# Reading a Minibinder Interface on an SRPBCC Family Protein, One Mutation at a Time

The target was an SRPBCC family protein from Planctomycetota, possibly one domain of a longer chain. The binder was a 68-residue minibinder. All structures and binding outcomes described here are computed estimates, and only experiments could confirm them.

Target sequence: MRIELEKNIAAPVETVFALATDFATMDKRISGVVRVEMLTEGPVGVGTRFSETRVTFGKEHAETMEVTAFEKNKRVGLLAGGCGCRYDSGFEFEPTESGTRVKLFIVATPQTLMARLMTPVGWLMKPTMRKMIEQDLEDLRIACEGKQAEAASA

Starting binder sequence: MSARARFAIFTFPLGYIFFREMMGNSPREAYEILRPLLRQAYSKSPEQRRAFREAMRAGREILRADEQ

Structure prediction before any mutation:
Amino acid sequence: MRIELEKNIAAPVETVFALATDFATMDKRISGVVRVEMLTEGPVGVGTRFSETRVTFGKEHAETMEVTAFEKNKRVGLLAGGCGCRYDSGFEFEPTESGTRVKLFIVATPQTLMARLMTPVGWLMKPTMRKMIEQDLEDLRIACEGKQAEAASA
Amino acid sequence: MSARARFAIFTFPLGYIFFREMMGNSPREAYEILRPLLRQAYSKSPEQRRAFREAMRAGREILRADEQ
């Protein structure tokens, strides 16, 4: 299963990348995240791990995320696992004349026979998952553009 | 019929197991979550709409039995 989304954000790539990769405070920007716990210390980079908790269908679910790729102002890759699946995701950042283009992908790969049998459930859930990630990107945009407007008024 | 449509009749039981066993929802909650998801997924053709109705008929039987 693959989800791809793109968002144009009216802020410099440095601002967008910094906010997109500030995992320690993401619960303050991303409305779908109720809590985050950093599992590693130090600057964000390859090997950074954190737990993010969301409410889905009325229940809290925590997922452990690991940074697998980190290219400042260009891209970050993330890995998670759950329900017998491997989830590979990433953000790519491209400067534009009007700001930044953010591309997001998520690829779910079944790792067990049970997860392969659950493929129809994955197809069923895809539109809901897409909407959730669309909201995450909108929340990021609002935060980035708010920070940019703040800087201009100073 | 697409591969997705050929598996429609099993999608409710698999989703029900997922929400009950992996997501922690009650029988009624799992049913009510799945109904709109299935409606959205199987709504674009008469064949899909028939698949949706059959899946929901079977789903009501599963819910009734589970709530006994």

In the starting model, two binder helices joined by a short loop lay against the target. On helix 1, L14 and I17 sat on the target's M118, with L14 also reaching P120. F18 touched C83 and V121, F19 touched F57 and M125, M22 met C83, and M23 met H61. In the loop, the side chain of N25 hydrogen-bonded to the backbone of the target's F57 and rested against K59. On helix 2, E29 formed a salt bridge with K59, I33 covered F57, and L37 and L38 covered L124. The site was therefore mostly greasy, with a positive charge at one edge.

Each variant below was compared with the current lead, meaning the best design up to that point. The starting design was the first lead.

## G24→R

G24 sat in the loop between the helices, just grazing the target's K59. The mutation replaced the smallest residue with a long, positively charged one.

Predicted binding by the G24→R variant fell far behind that of the current lead, which stayed in place. The model offered no dependable position for R24, so its contacts could not be read. One plausible reason is charge: arginine and the nearby K59 are both positive.

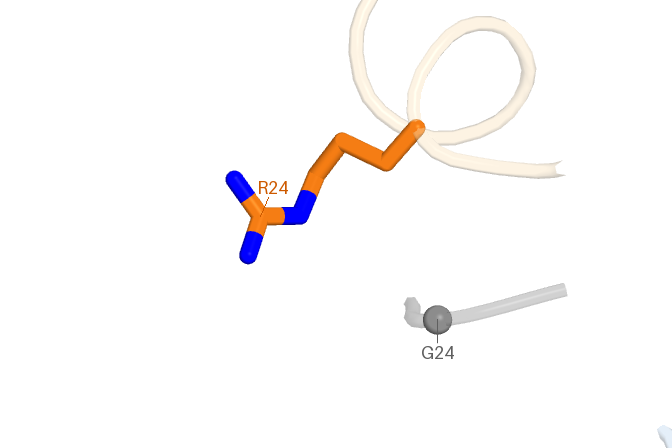
Close-up of G24→R laid onto the earlier design's pose, with the old side chain gray and the new one orange; no target residue, which would be blue, is close enough to be drawn. Each close-up shows one of several predicted models, with close polar atoms joined by dashes; the text goes by what most predictions agree on, which may be fewer bonds.

## I17→F + G24→W

I17, on helix 1, rested on the target's M118, while G24 only grazed K59. Both mutations brought in large aromatic rings.

For the I17→F + G24→W mutant, predicted target binding was greatly diminished, and the current lead was kept. Neither new side chain could be placed reliably. Added bulk may have been the problem, but the pair does not show which ring mattered more.

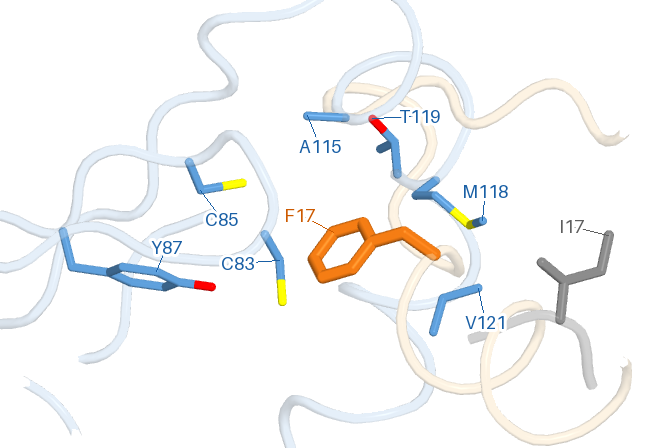
Close-up of I17→F, laid onto the earlier design's pose, near the target's C83, C85, Y87, A115, M118, T119 and V121.

## L14→K + G24→K

L14 covered the target's M118 and P120 from helix 1, and G24 again grazed K59. This variant placed a lysine at each position.

Relative to the current lead, L14→K + G24→K was predicted to strongly disfavor complex formation, so the lead did not change. Neither lysine had a trustworthy placement. A positive charge suits neither the nonpolar M118 and P120 nor the like-charged K59, though the two effects could not be separated.

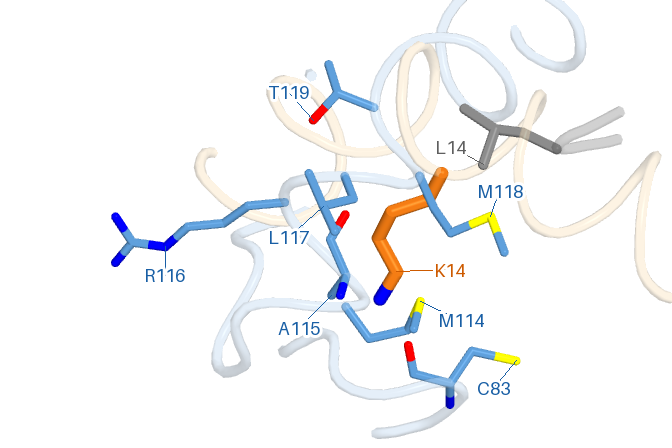
Close-up of L14→K, laid onto the earlier design's pose, near the target's C83, M114, A115, R116, L117, M118 and T119.

## G15→A + F19→L

G15 made only slight contact with the target's V121. One helical turn along, F19 packed against F57 and M125. The variant added a methyl group at the first position and exchanged an aromatic ring for a smaller, branched chain at the second.

G15→A + F19→L and predicted binding to the target: the direction was upward, by a clear margin, and this variant became the current lead. A15 now packed against V121, and L19 kept both of F19's partners. Elsewhere, T11 reached L124, M23 reached F57 and L37 reached M125. A closer nonpolar fit is a fair inference, but credit cannot be divided between the two mutations.

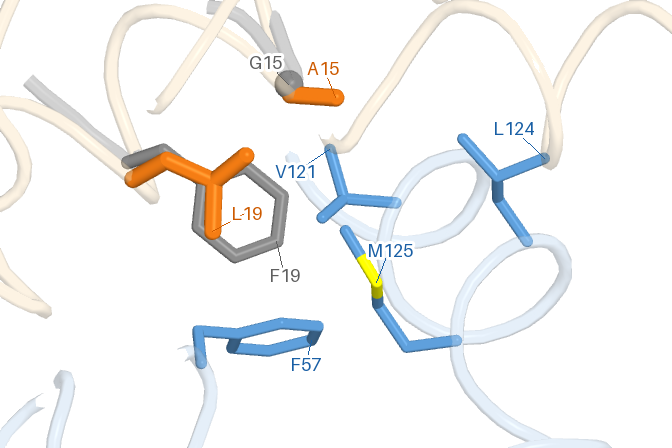
Close-up of F19→L and G15→A near the target's F57, V121, L124 and M125.

## A41→K

A41 lay late in helix 2, lightly touching the target's L124. Lysine offered a much longer chain with a charged end.

Predicted binding by the A41→K variant resembled that of the current lead, and the lead was retained. K41 packed against W123, L124 and P127, while the binder's F7 gained contact with W123. The extra contacts brought no visible benefit, perhaps because placing a charge among nonpolar side chains offset them.

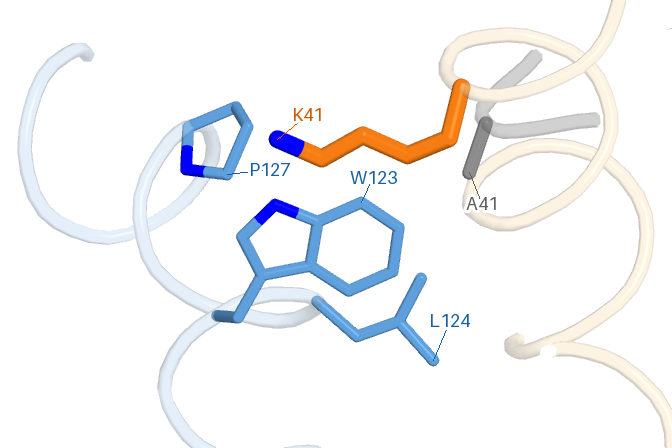
Close-up of A41→K near the target's W123, L124 and P127.

## L14→K

Here the lysine at position 14 was tried without a change at G24. In the current lead, L14 packed against the target's M118.

For the L14→K mutant, predicted binding was diminished, and the lead stayed as it was. K14 still touched M118, and its side chain hydrogen-bonded to the backbone of L117, but the binder's T11 lost L124. The new hydrogen bond apparently did not repay the cost of putting a charge in a greasy spot.

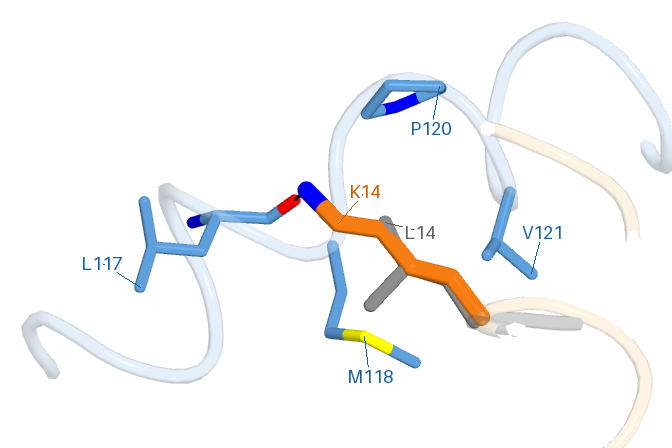
Close-up of L14→K near the target's L117, M118, P120 and V121.

## M22→I

M22, near the end of helix 1, packed against the target's C83. Isoleucine kept the position nonpolar but made the side chain shorter and branched.

Relative to the current lead, M22→I was predicted to leave complex formation essentially unaffected, and it was not carried forward. I22 held the same contact with C83, consistent with one nonpolar side chain standing in for another.

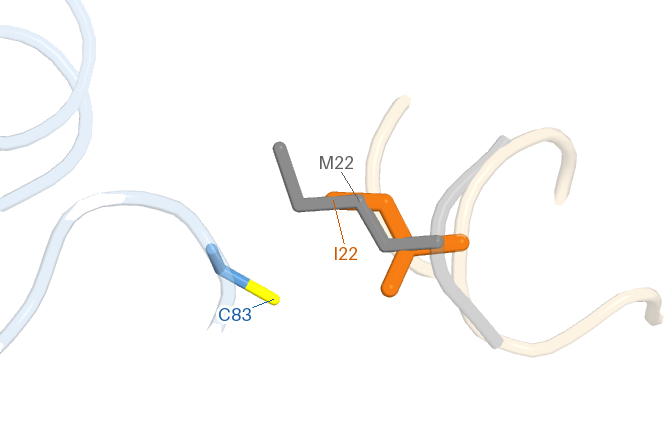
Close-up of M22→I near the target's C83.

## L14→G

This variant removed the side chain at position 14 altogether, and with it the surface that L14 had laid on the target's M118.

L14→G and predicted binding to the target: the direction was sharply downward, and the lead was unchanged. The region around G14 could not be modelled dependably. Glycine has no side chain to cover M118 and also loosens a helix, and either could have contributed.

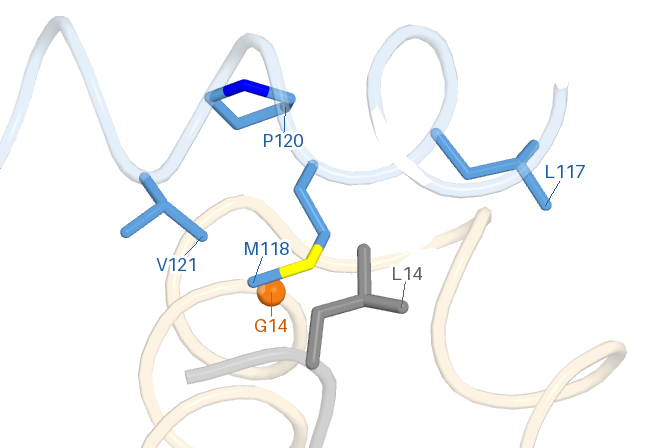
Close-up of L14→G near the target's L117, M118, P120 and V121.

## P13→A

P13 was on helix 1 but had no lasting contact with the target. Alanine made the side chain small and removed proline's ring.

Predicted binding by the P13→A variant surpassed that of the current lead, and the mutation was carried forward. A13 did not touch the target either, so direct contacts do not explain the gain. Alanine generally suits a helix better than proline, so a steadier helix 1 is possible.

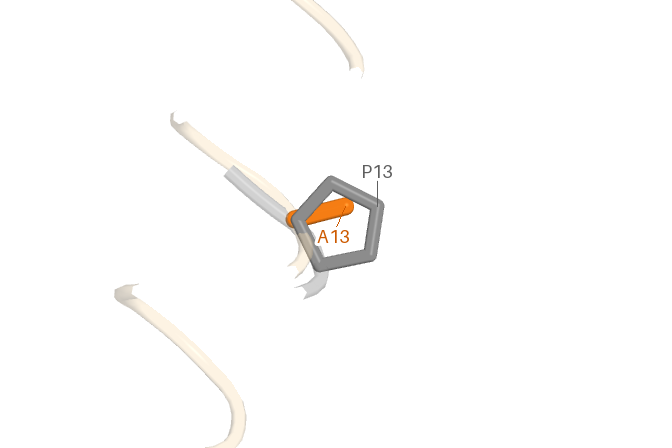
Close-up of P13→A; no target residue is close enough to be drawn.

## L19→Y

L19 packed against the target's F57 and M125. Tyrosine restored an aromatic ring at this position, now with a hydroxyl group.

For the L19→Y mutant, predicted binding was greatly diminished, and the lead held. Y19 kept both F57 and M125. L14 gained P120 and F18 gained M118, while M23 lost T56. These contacts do not account for so large a drop, though a polar hydroxyl among nonpolar neighbors may have been unfavorable.

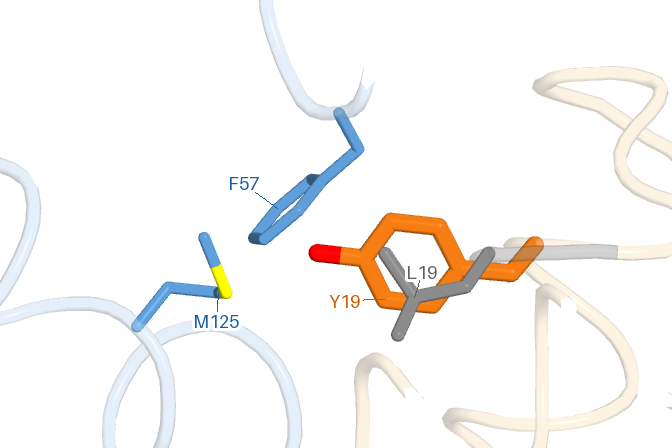
Close-up of L19→Y near the target's F57 and M125.

## L19→D

The same leucine, with the same two target partners, was next replaced by a short, negatively charged residue.

Relative to the current lead, L19→D was predicted to strongly disfavor complex formation, and it was set aside. D19 only brushed F57 and no longer reached M125. Nearby, F18 exchanged V121 for M118, M22 lost C83 and M23 lost H61. A charge facing F57 and M125 is a likely cause.

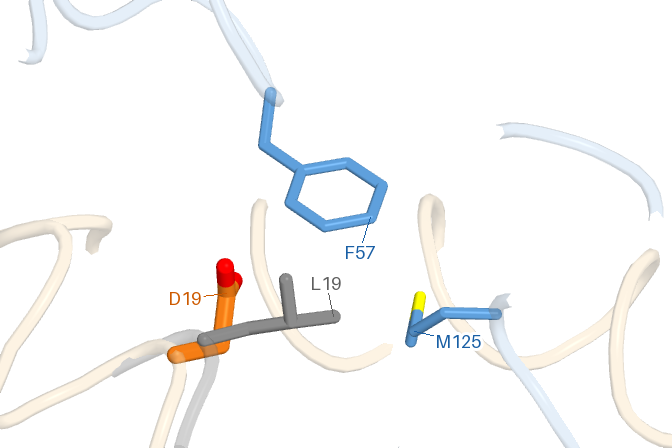
Close-up of L19→D near the target's F57 and M125.

## M22→E

M22 still packed against the target's C83 in the current lead. Glutamate is of similar length but carries a negative charge.

M22→E and predicted binding to the target: there was no clear direction, and the lead remained. E22 made only light contact with C83 and H61. Since the weaker contact cost little, this position appears to contribute modestly.

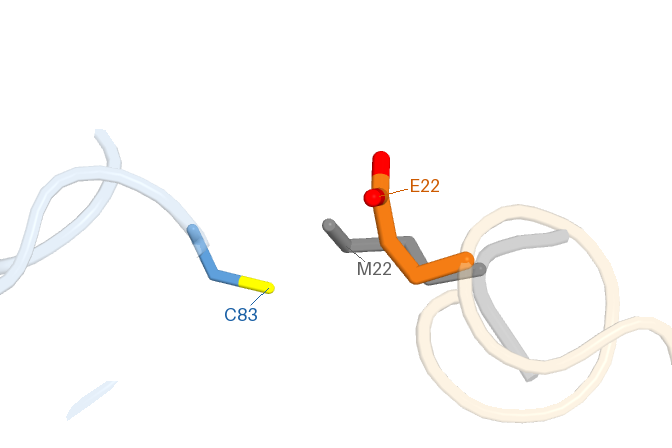
Close-up of M22→E near the target's C83.

## G24→P + L34→M

G24 grazed the target's K59 from the loop, and L34, on helix 2, lightly touched L124 and M125. The variant combined a rigid proline with a longer, more flexible methionine.

Predicted binding by the G24→P + L34→M variant trailed that of the current lead by a wide margin, so the lead stood. P24 still only grazed K59, while M34 packed against L124. L37 gained F57, but F18 lost V121 and L19 lost M125. Proline may have strained the loop, although the pairing leaves this unproven.

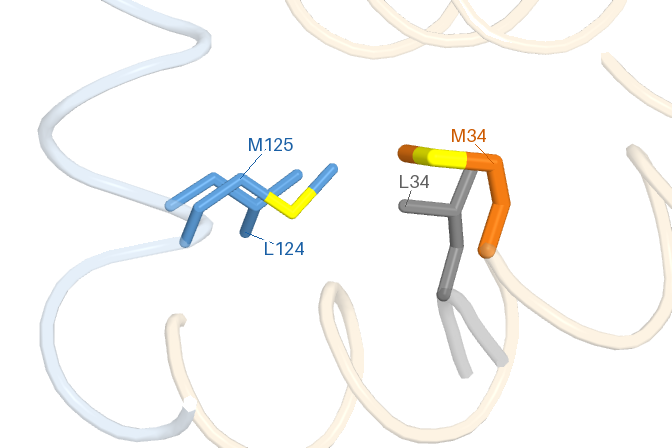
Close-up of L34→M near the target's L124 and M125.

## M22→L + L37→F

M22 covered the target's C83, while L37 packed against L124 and M125 from helix 2. The first mutation was a modest nonpolar exchange, and the second introduced a bulky ring.

For the M22→L + L37→F mutant, predicted binding was greatly diminished, and the lead was kept. F37 touched F57, L124, M125 and T128, more than L37 had, and F18 gained M118. However, L22 barely met C83, L19 lost M125, and E29 lost its salt bridge with K59. The larger ring may have displaced its neighbors, but the mutations were not tested apart.

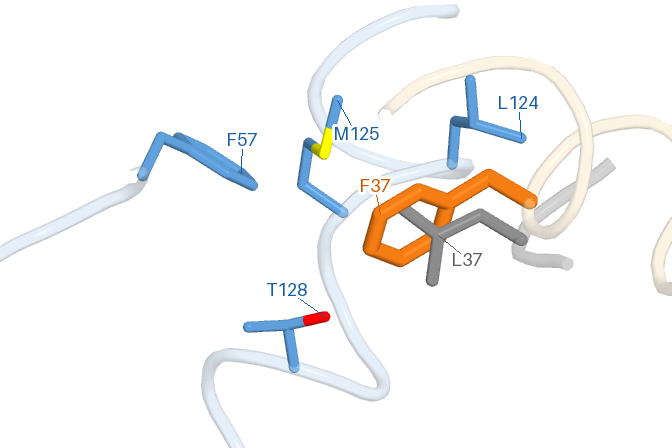
Close-up of L37→F near the target's F57, L124, M125 and T128.

## E29→P + L34→A

E29 formed the salt bridge with the target's K59, and L34 lightly touched L124 and M125. Both belonged to helix 2.

Relative to the current lead, E29→P + L34→A was predicted to strongly disfavor complex formation, and the lead did not move. Neither new residue could be placed with any certainty. Proline cannot supply the negative charge that paired with K59, but the share owed to L34→A is unknown.

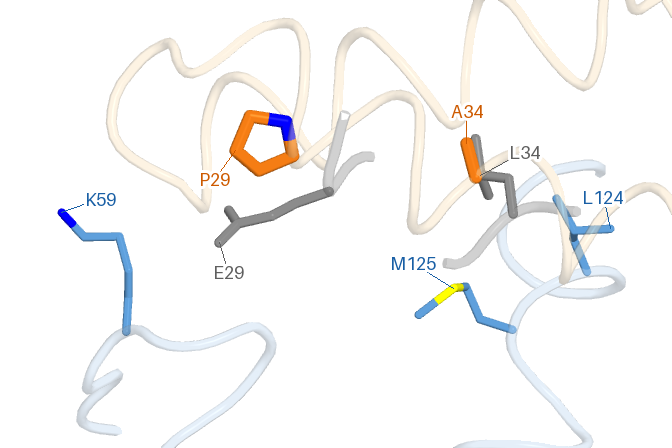
Close-up of E29→P and L34→A near the target's K59, L124 and M125.

## E29→Y + I33→K

E29 again gave up its salt bridge with K59, this time to an aromatic residue. I33, which covered the target's F57, became a lysine.

E29→Y + I33→K and predicted binding to the target: the direction was downward, and the lead was unchanged. Y29 packed against F57, and its side chain hydrogen-bonded to the backbone of G58. K33 still touched F57, while F18 exchanged V121 for M118. Losing the charge pairing with K59 probably hurt, but I33→K may have contributed.

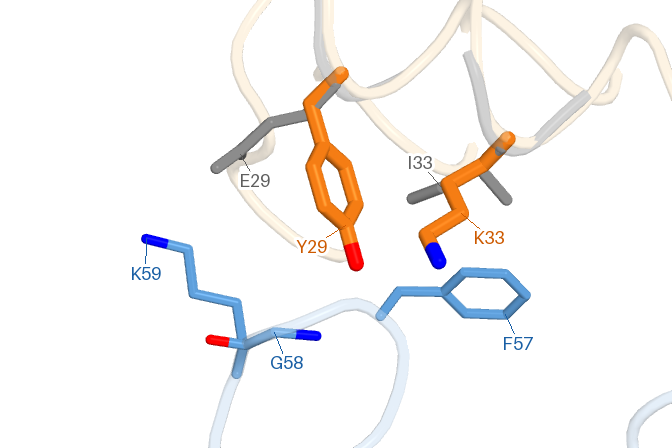
Close-up of E29→Y and I33→K near the target's F57, G58 and K59.

## L14→R

L14 still packed against the target's M118. Arginine was another long, positively charged replacement.

Predicted binding by the L14→R variant trailed that of the current lead, which stayed in place. R14 kept its contact with M118, so contact alone was not enough. As with lysine here, a charge beside a nonpolar side chain is the likely cost.

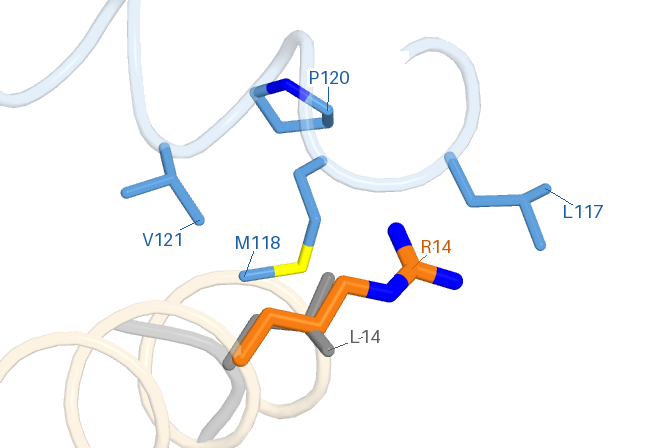
Close-up of L14→R near the target's L117, M118, P120 and V121.

## A41→K, on the newer lead

This mutation returned on a lead that now carried A13. In that model, A41 packed against the target's W123.

For the A41→K mutant, predicted binding was enhanced, and the variant became the current lead. K41 packed against W123 and L124, and its side chain hydrogen-bonded to the backbone of W123. That hydrogen bond was absent in the earlier test and may explain part of the difference. L14 also regained P120.

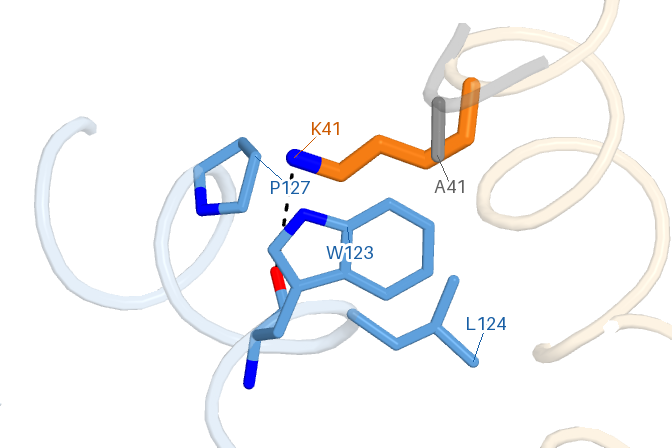
Close-up of A41→K near the target's W123, L124 and P127.

## The best design

The last lead was the best overall, with predicted binding far better than the starting design's. It carried P13→A, G15→A, F19→L and A41→K.

Final binder sequence: MSARARFAIFTFALAYIFLREMMGNSPREAYEILRPLLRQKYSKSPEQRRAFREAMRAGREILRADEQ

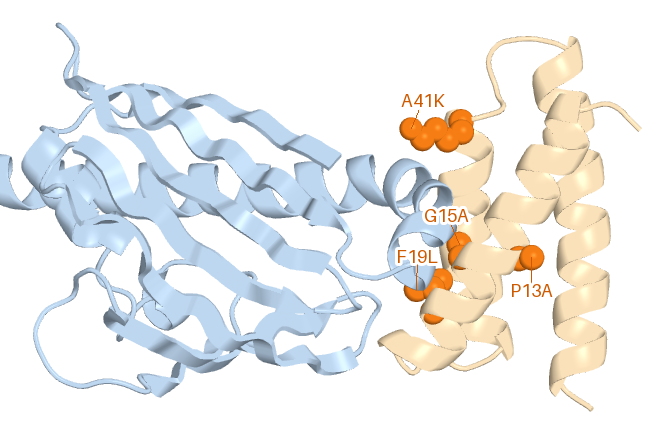
The whole final complex, with the target pale blue, the binder pale orange, and the side chains that differ from the start shown as orange spheres.

## What this target wants from a binder

The predictions favor a nonpolar face on helix 1. Position 14 should stay leucine, facing the target's M118 and P120: lysine and arginine were both predicted to be worse, and glycine far worse. Position 19 also favors leucine against F57 and M125, with tyrosine and aspartate both far worse. The original phenylalanine was workable there, and its replacement was tested only alongside G15→A. Alanine at 15 fits against V121, with the same shared credit. Alanine at 13 helped without touching the target.

Position 22, facing C83, is more forgiving, since isoleucine and glutamate each left the prediction about level. The loop favors glycine at 24. Arginine alone was far worse there, and lysine, tryptophan and proline failed in combinations. N25 adds a hydrogen bond to the backbone of F57, though it was never varied.

On helix 2, the models support glutamate at 29 to pair with K59, and nonpolar residues at 33, 37 and 38 to cover F57, L124 and M125. The evidence is softer here, because changes at 29, 33 and 37 came only in pairs and 38 was untested. Lysine at 41 can lie along W123 and L124 while bonding to the backbone of W123, but its benefit depended on the surrounding design.

The predictions advise against charges facing M118, F57 or M125, and against bulk or rigidity at position 24. They also caution against counting contacts: several variants kept or gained them and were still predicted to bind less well.